The target, a DUF2312 domain-containing protein from Methylocystaceae, had the sequence: MGPDDRSFLEQMATTLDASIRELESDAEHLSADIGEERVAELRAFFRRELEPIDLEEIRGTLDFDDRRLLSLWVRLERNRARRVAAGRKTMALDAGREDIDVSAYDKSKKT

The starting design, a 68-residue minibinder, had the sequence: SRRELRKALRPKFRRLKREHDAVDAVKRALVAAGDPRDRREIARLAGELYVLNLAIEDTADQYYAALD

Folding the sequences together gives this model.
Amino acid sequence: MGPDDRSFLEQMATTLDASIRELESDAEHLSADIGEERVAELRAFFRRELEPIDLEEIRGTLDFDDRRLLSLWVRLERNRARRVAAGRKTMALDAGREDIDVSAYDKSKKT
Amino acid sequence: SRRELRKALRPKFRRLKREHDAVDAVKRALVAAGDPRDRREIARLAGELYVLNLAIEDTADQYYAALD
Repeated sequence: MGPDDRSFLEQMATTLDASIRELESDAEHLSADIGEERVAELRAFFRRELEPIDLEEIRGTLDFDDRRLLSLWVRLERNRARRVAAGRKTMALDAGREDIDVSAYDKSKKT
Repeated sequence: SRRELRKALRPKFRRLKREHDAVDAVKRALVAAGDPRDRREIARLAGELYVLNLAIEDTADQYYAALD
């Protein structure tokens, strides 16, 4: 692993953090426009926490704003997963470097 | 090779991010100006940002897949 990979992973993480904040703000503003009662229905729909007949009824009544909010929630979920994956990759790379550095300082291997 | 793929993906990601930030800056300036004649252009720029964001996300996914 080279310093280009580590530096780039940090750039990606910063970009993902900004995207997550933007998506959270957009979802909050759109939720306020839709209203708490409908947002609760959409949340239950998104999480599949309803009987199949109720899911189908909500699906049949989705308007443009409802579909936009669901889309924002999908993107938010995906970007949060991407952000976690970036952190795990960075930790794995650092652990590999750290093991090499510790090995290099082991005086028991010197003549 | 995955190393060659990562080497190509880094400048691609940076180029997409620069383009995204440039489009976003234009959109923000138009929003701040508050001219109702700009509403259609603001919507067009928002659509461009959506497409650029998807490309950035896809490029990130490809980079993760190219790491072991």

The site was largely helical. On the target, a nonpolar patch of F8, L9, M12, A85 and A86 was bordered by the acidic D4 and D5 and the basic R75, R82 and K89. The binder met it with R6, R10, F13, R14 and K17 from helix 1, and E57, D61, Y63, Y64 and L67 from helix 2. All structures and outcomes here were computational predictions, not laboratory measurements. Each round was compared with the parent, the best design up to that point, and residues belong to the binder unless assigned to the target.

In round 1, with R10→T/E57→K, the complex was predicted to be much less stable. In the parent, R10 formed a salt bridge with target D5, and E57 paired with target R75 and R82. The variant could not be placed reliably. Threonine removed a complementary charge and lysine put a positive one beside the arginines, so either mutation could have been responsible.

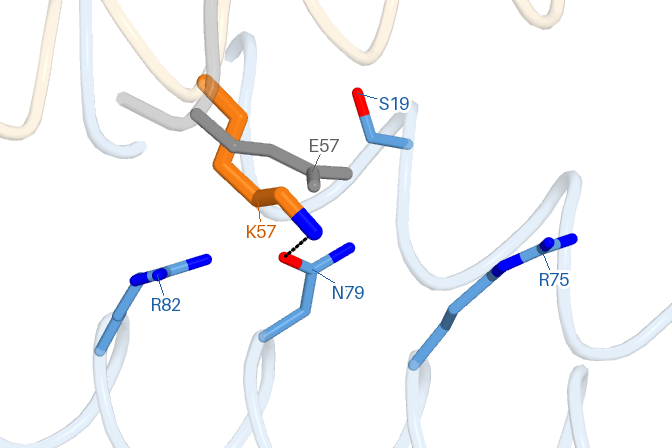
E57→K, with the old side chain in gray, the new one in orange and target S19, R75, N79 and R82 in blue. Here and below, any dashes link polar atoms that lie close in one sampled model; the text follows the consensus of the predictions, so the two can differ.

In round 2, F13→D/Y63→H strongly disfavored predicted binding. Both original rings had rested against target F8 and M12, and Y63 also hydrogen-bonded to target D5. No dependable binding mode emerged, plausibly because a carboxylate and a smaller, more polar ring made poor partners for the nonpolar patch.

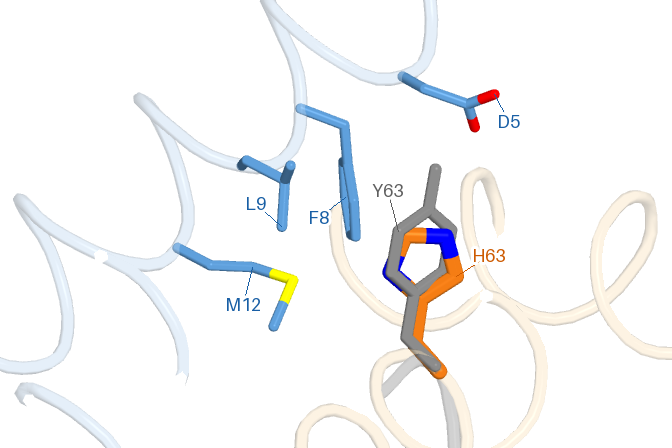
Y63→H, overlaid on the parent's pose, with target D5, F8, L9 and M12.

Checked in silico, Y50→K/Y63→V looked like a large downgrade in round 3. Y50, on helix 2, had only grazed target R75, whereas Y63 lay well within the interface. The variant's position was uncertain, but valine probably lacked tyrosine's reach, and the lysine may have been repelled by the target's arginine.

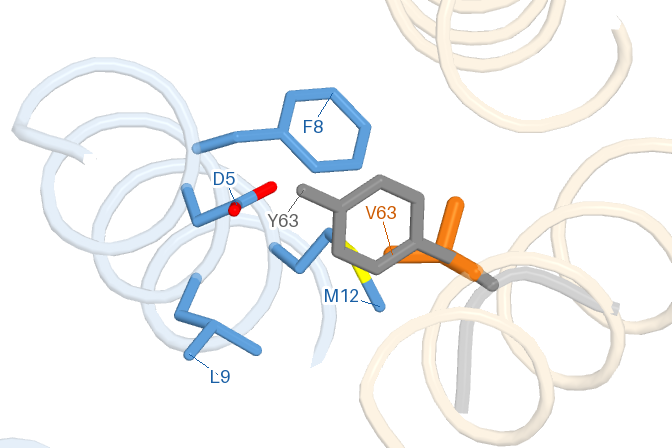
Y63→V, superposed on the parent's pose, beside target D5, F8, L9 and M12.

Once the binder acquired E57→Q/D61→P in round 4, the modelled complex was far less stable. The mutations removed the carboxylates that had paired with target R82, and no convincing arrangement was found. Proline also lacks the backbone hydrogen-bond donor that a helix uses, so lost charge could not be separated from possible distortion of helix 2.

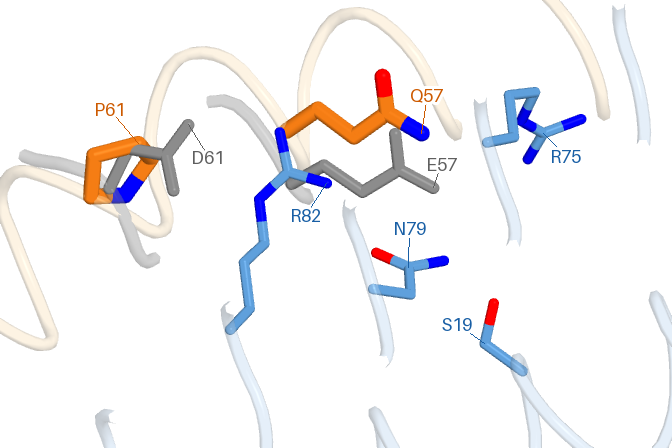
E57→Q/D61→P, laid onto the parent's pose, with target R75, N79 and R82.

In round 5, F13→A/Y64→H weighed heavily against predicted binding. F13 had covered target F8, M12 and T15, while Y64 reached from target L9 and M12 across to R82, A85 and A86. The variant did not dock reliably, perhaps because too little nonpolar surface remained on the two helices to bury target M12.

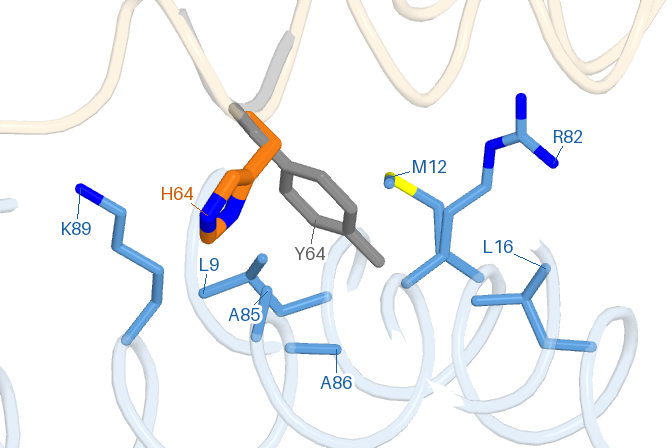
Y64→H, overlaid on the parent's pose, among target L9, M12, R82, A85 and A86.

The computation in round 6 marked A60→L/D61→Y as a major setback. A60, on helix 2, had lightly brushed target M12, and D61 had formed a salt bridge with target R82. Losing that charge pair or crowding the surface with two larger side chains could account for the result, but no trustworthy structure was available to distinguish them.

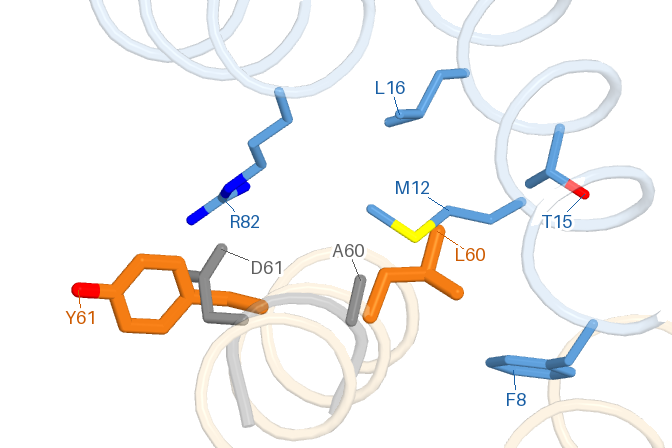
A60→L/D61→Y with target F8, M12, T15, L16 and R82.

With A60→M/Y63→L in round 7, the complex was expected to be less stable. M60 gained packing against target M12, T15 and L16. L63, however, kept only target F8, giving up target L9 and M12 and the hydrogen bond to target D5. The methionine's added packing apparently did not repay the loss of the tyrosine.

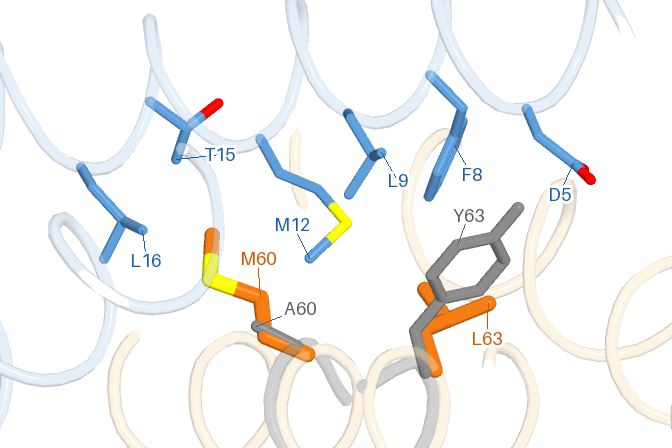
A60→M/Y63→L with target D5, F8, L9, M12, T15 and L16.

In round 8, A43→G/Y64→F strongly favored predicted binding, and both mutations entered the parent. F64 stayed against target M12, R82, A85 and A86, but lost target L9 and the hydrogen bond to the backbone of target R82. Elsewhere, L67 gained contact with target D5. Phenylalanine may have suited this mostly nonpolar spot by avoiding the cost of burying a hydroxyl. The contacts did not explain so large a gain, however, and G43 on helix 2 may have contributed without engaging the target.

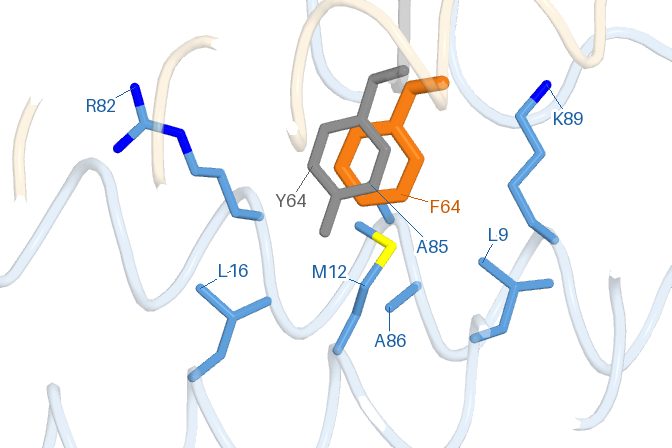
Y64→F among target L9, M12, R82, A85 and A86.

Evaluated in silico, I56→L/F64→I made little difference in round 9, and the parent was kept. Position 56, on helix 2, lost its marginal contact with target T15. I64 held target M12 and A85 but released target R82 and A86, while A60 replaced Y63 against target M12. An aromatic ring thus seemed dispensable at 64 if the side chain stayed hydrophobic.

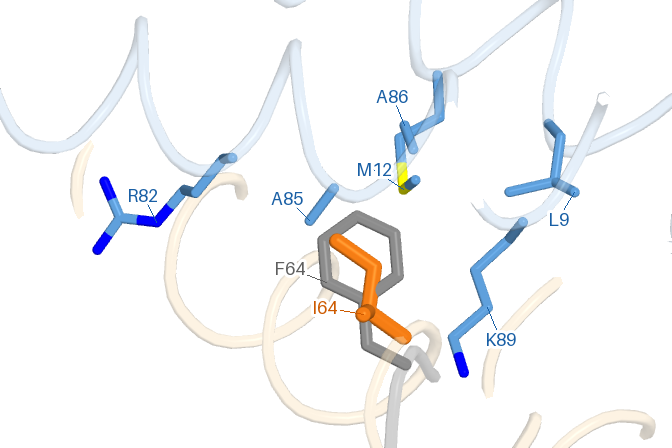
F64→I beside target M12, R82, A85 and A86.

Given F64→E/D68→E in round 10, the complex was predicted to be less stable. E64 touched target M12 and A85, just as isoleucine had, suggesting a penalty for placing a charge on nonpolar surface. At the binder's C-terminus, E68 also failed to keep the salt bridge that D68 had made with target K89, despite carrying the same charge.

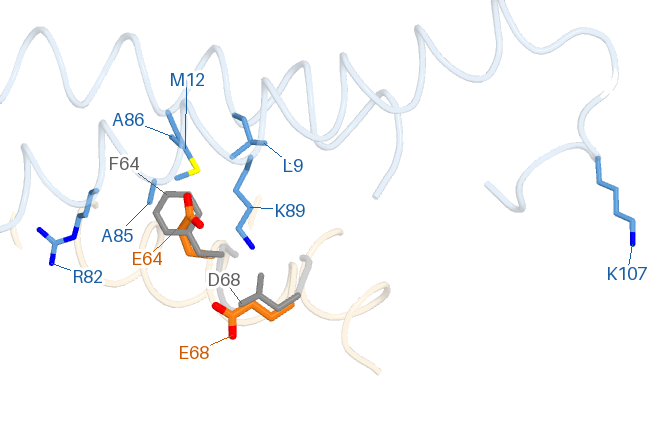
F64→E/D68→E with target M12, A85, K89 and K107.

In round 11, F13→L/D68→A was highly unfavorable to modelled binding. Alanine could not pair with target K89, and leucine, although hydrophobic, may not have spanned target F8, M12 and T15 as the broad ring of F13 did. The variant's placement was too uncertain to confirm either explanation.

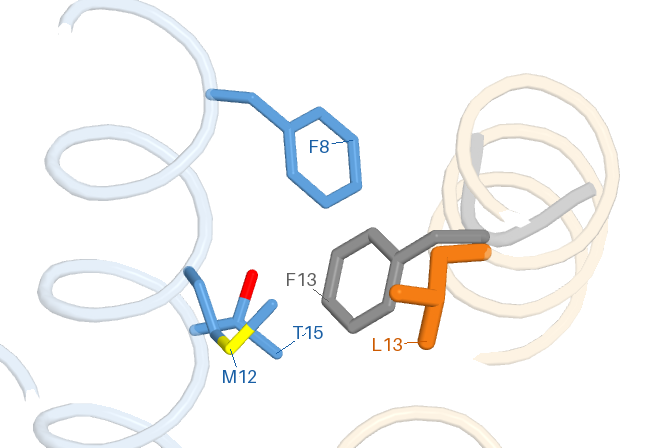
F13→L facing target F8, M12 and T15.

Round 12 tested R6→Q/R28→Y, which the prediction rated a severe downgrade. Q6 lost the salt bridge to target D5, and nearby packing also lapsed, between R10 and target D4 and between L67 and target D5 and L9. Position 28, further along helix 1, made no lasting contact in either form, so the missing charge at 6 was the likelier cause.

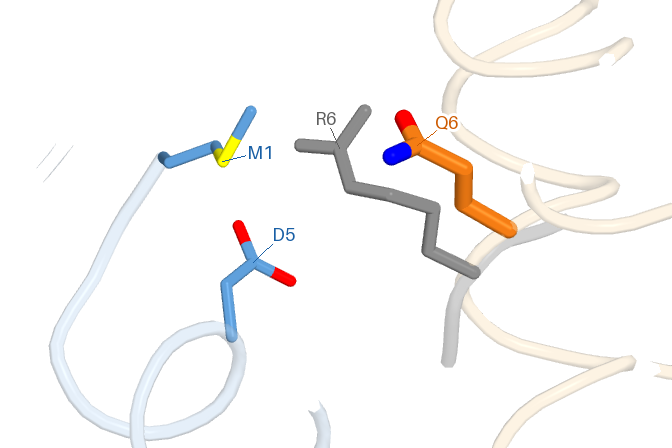
R6→Q near target M1 and D5.

When the binder took on P11→R/L67→M in round 13, the modelled complex became more stable, and this variant became the parent. M67 kept target M1, L9 and K89 and exchanged target D5 for L93, while A60 settled against target M12. The longer, flexible methionine probably reached more nonpolar surface. R11 made no persistent contact, but replacing a proline may have steadied helix 1, so neither mutation could be credited alone.

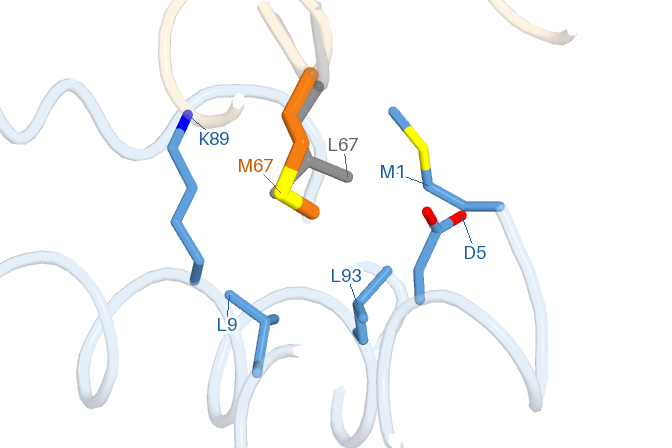
L67→M among target M1, D5, L9, K89 and L93.

In round 14, I56→S/F64→E sharply reduced predicted binding. F64 had by then packed against target M12, R82, A85, A86 and K89, of which E64 retained only M12. S56 lay clear of the target, and packing was lost between E57 and target N79 and between Y63 and target M12. As in round 10, a carboxylate appeared ill suited to position 64.

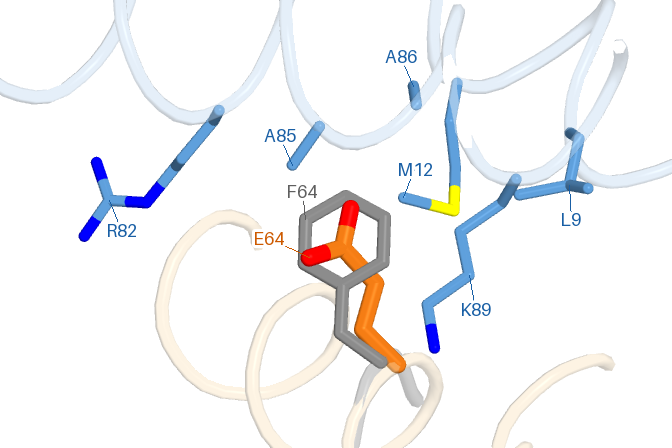
F64→E with target M12, R82, A85, A86 and K89.

In silico, F13→N/L54→R amounted to a large step backward in round 15. N13 reached only target F8, and R54, on helix 2, lost the faint contact that leucine had made with target R75. R10 gained a salt bridge to target D4, but R14 lost its hydrogen bond to target Q11, K17 its contact with target T15, and E57 its pairing with target R75. A small polar residue at 13 and a positive charge near the target's arginines could each have unsettled the interface.

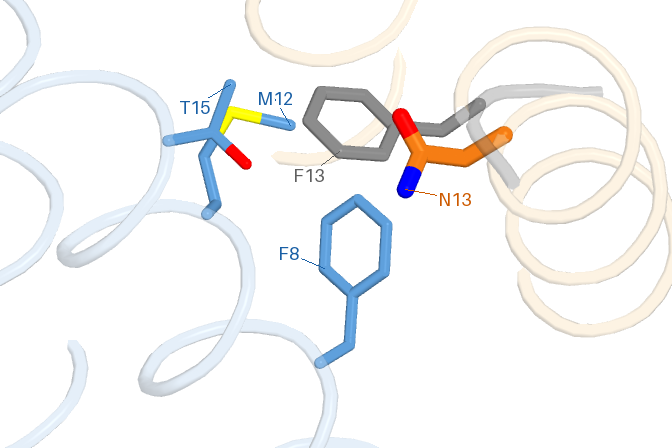
F13→N opposite target F8, M12 and T15.

With E57→L/Y63→Q in round 16, the computed stability of the complex fell steeply. L57 lay against target L16 and R82 but could not replace glutamate's salt bridges or its hydrogen bond to target N79. Q63 kept target F8 while losing target D5 and M12. Although helix 2 gained packing elsewhere, R10 and F13 withdrew from target F8 and R10 lost its pairing with target D5, suggesting that the disturbance had spread to helix 1.

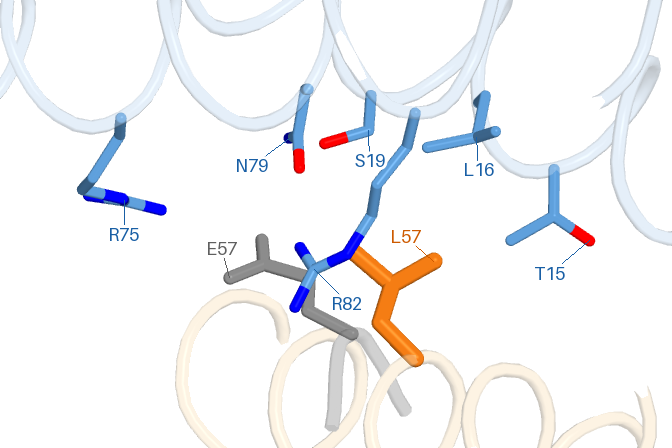
E57→L with target L16, R75, N79 and R82.

In round 17, Y50→Q/D61→Y markedly disfavored predicted binding. Position 50 remained peripheral, while Y61 touched target R82 but could form no salt bridge. L54 gained contact with target R75, yet E57 lost its packing against target R82 and R6 its pairing with target D5. Together with rounds 4 and 6, this suggested that position 61 needed negative charge as well as contact.

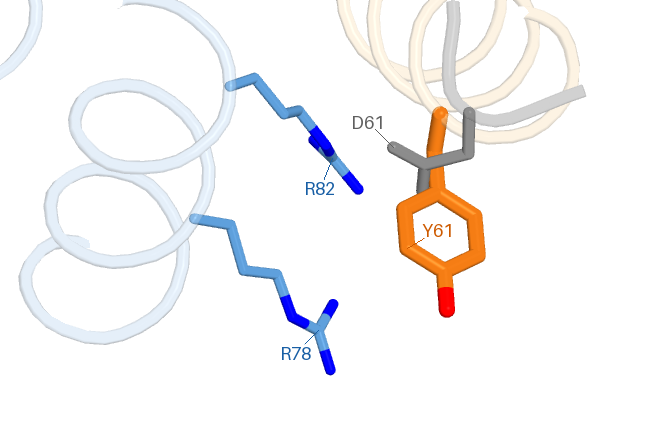
D61→Y beside target R78 and R82.

Assessed computationally, R6→K/F13→R looked much worse than the parent in round 18. No well-defined complex was obtained. Lysine preserved the charge facing target D5, though not arginine's hydrogen-bonding geometry. Arginine at 13 was the more drastic change, since it put a charge where a ring had covered target F8 and M12, and it was probably the more costly.

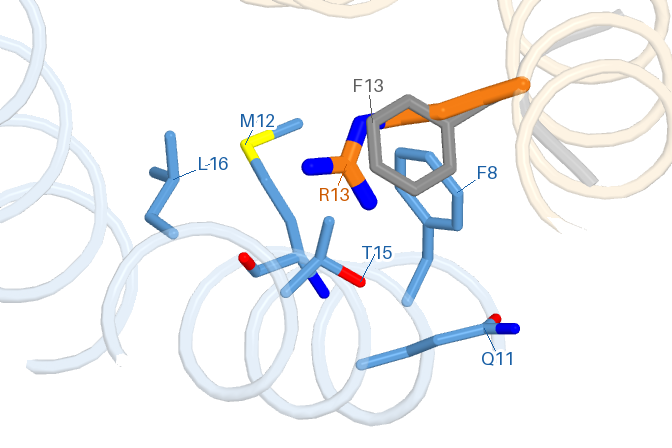
F13→R, superposed on the parent's pose, with target F8, Q11, M12 and T15.

In round 19, A60→M/F64→L left the predicted complex about as stable as before, and the parent was retained. M60 extended from target M12 to L16, whereas L64 kept only target M12 and A85, and both F13 and Y63 lost target M12. Hydrophobic packing seemed to have been redistributed without net benefit.

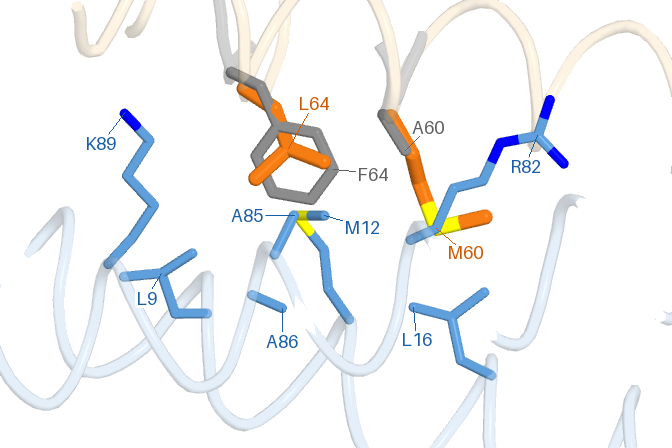
A60→M/F64→L among target M12, L16, R82, A85 and A86.

The best design overall was that of round 13, which carried P11→R/A43→G/Y64→F/L67→M and was predicted to bind far better than the start, through a confidently modelled interface.

Its sequence was: SRRELRKALRRKFRRLKREHDAVDAVKRALVAAGDPRDRREIGRLAGELYVLNLAIEDTADQYFAAMD

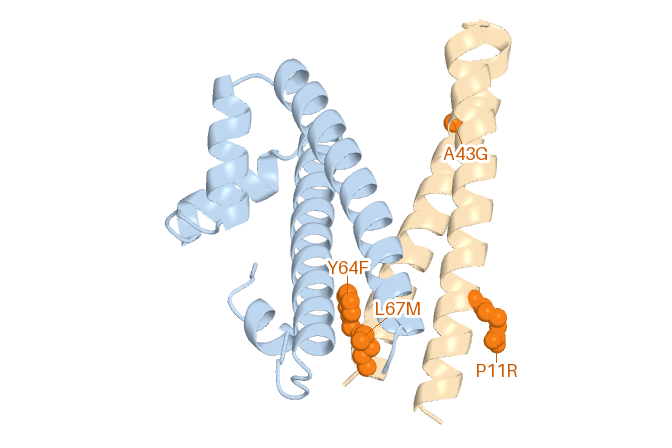
The final complex, with the target in pale blue, the binder in pale orange and side chains that differ from the start as orange spheres.

Because mutations always came in pairs, the preferences of single positions remained inferences. The predictions favored a hydrophobic center over target F8 and M12, built from phenylalanine at 13 and tyrosine at 63, whose hydroxyl could also bond to target D5. Every variant that replaced either ring fared worse. Position 64 suited a nonpolar side chain, with phenylalanine retained and isoleucine or leucine tolerated. Alanine sufficed at 60, and the best design used methionine at 67 to reach target L93.

Around that center, the predictions favored complementary charges: arginines at 6 and 10 facing target D5, glutamate at 57 and aspartate at 61 facing the target's R75 and R82 region, and aspartate at 68 beside target K89. They argued against small or polar residues at 13, a carboxylate at 64, proline within the contacting helices, and any mutation that neutralized or reversed the bordering charges, even when it offered packing in return.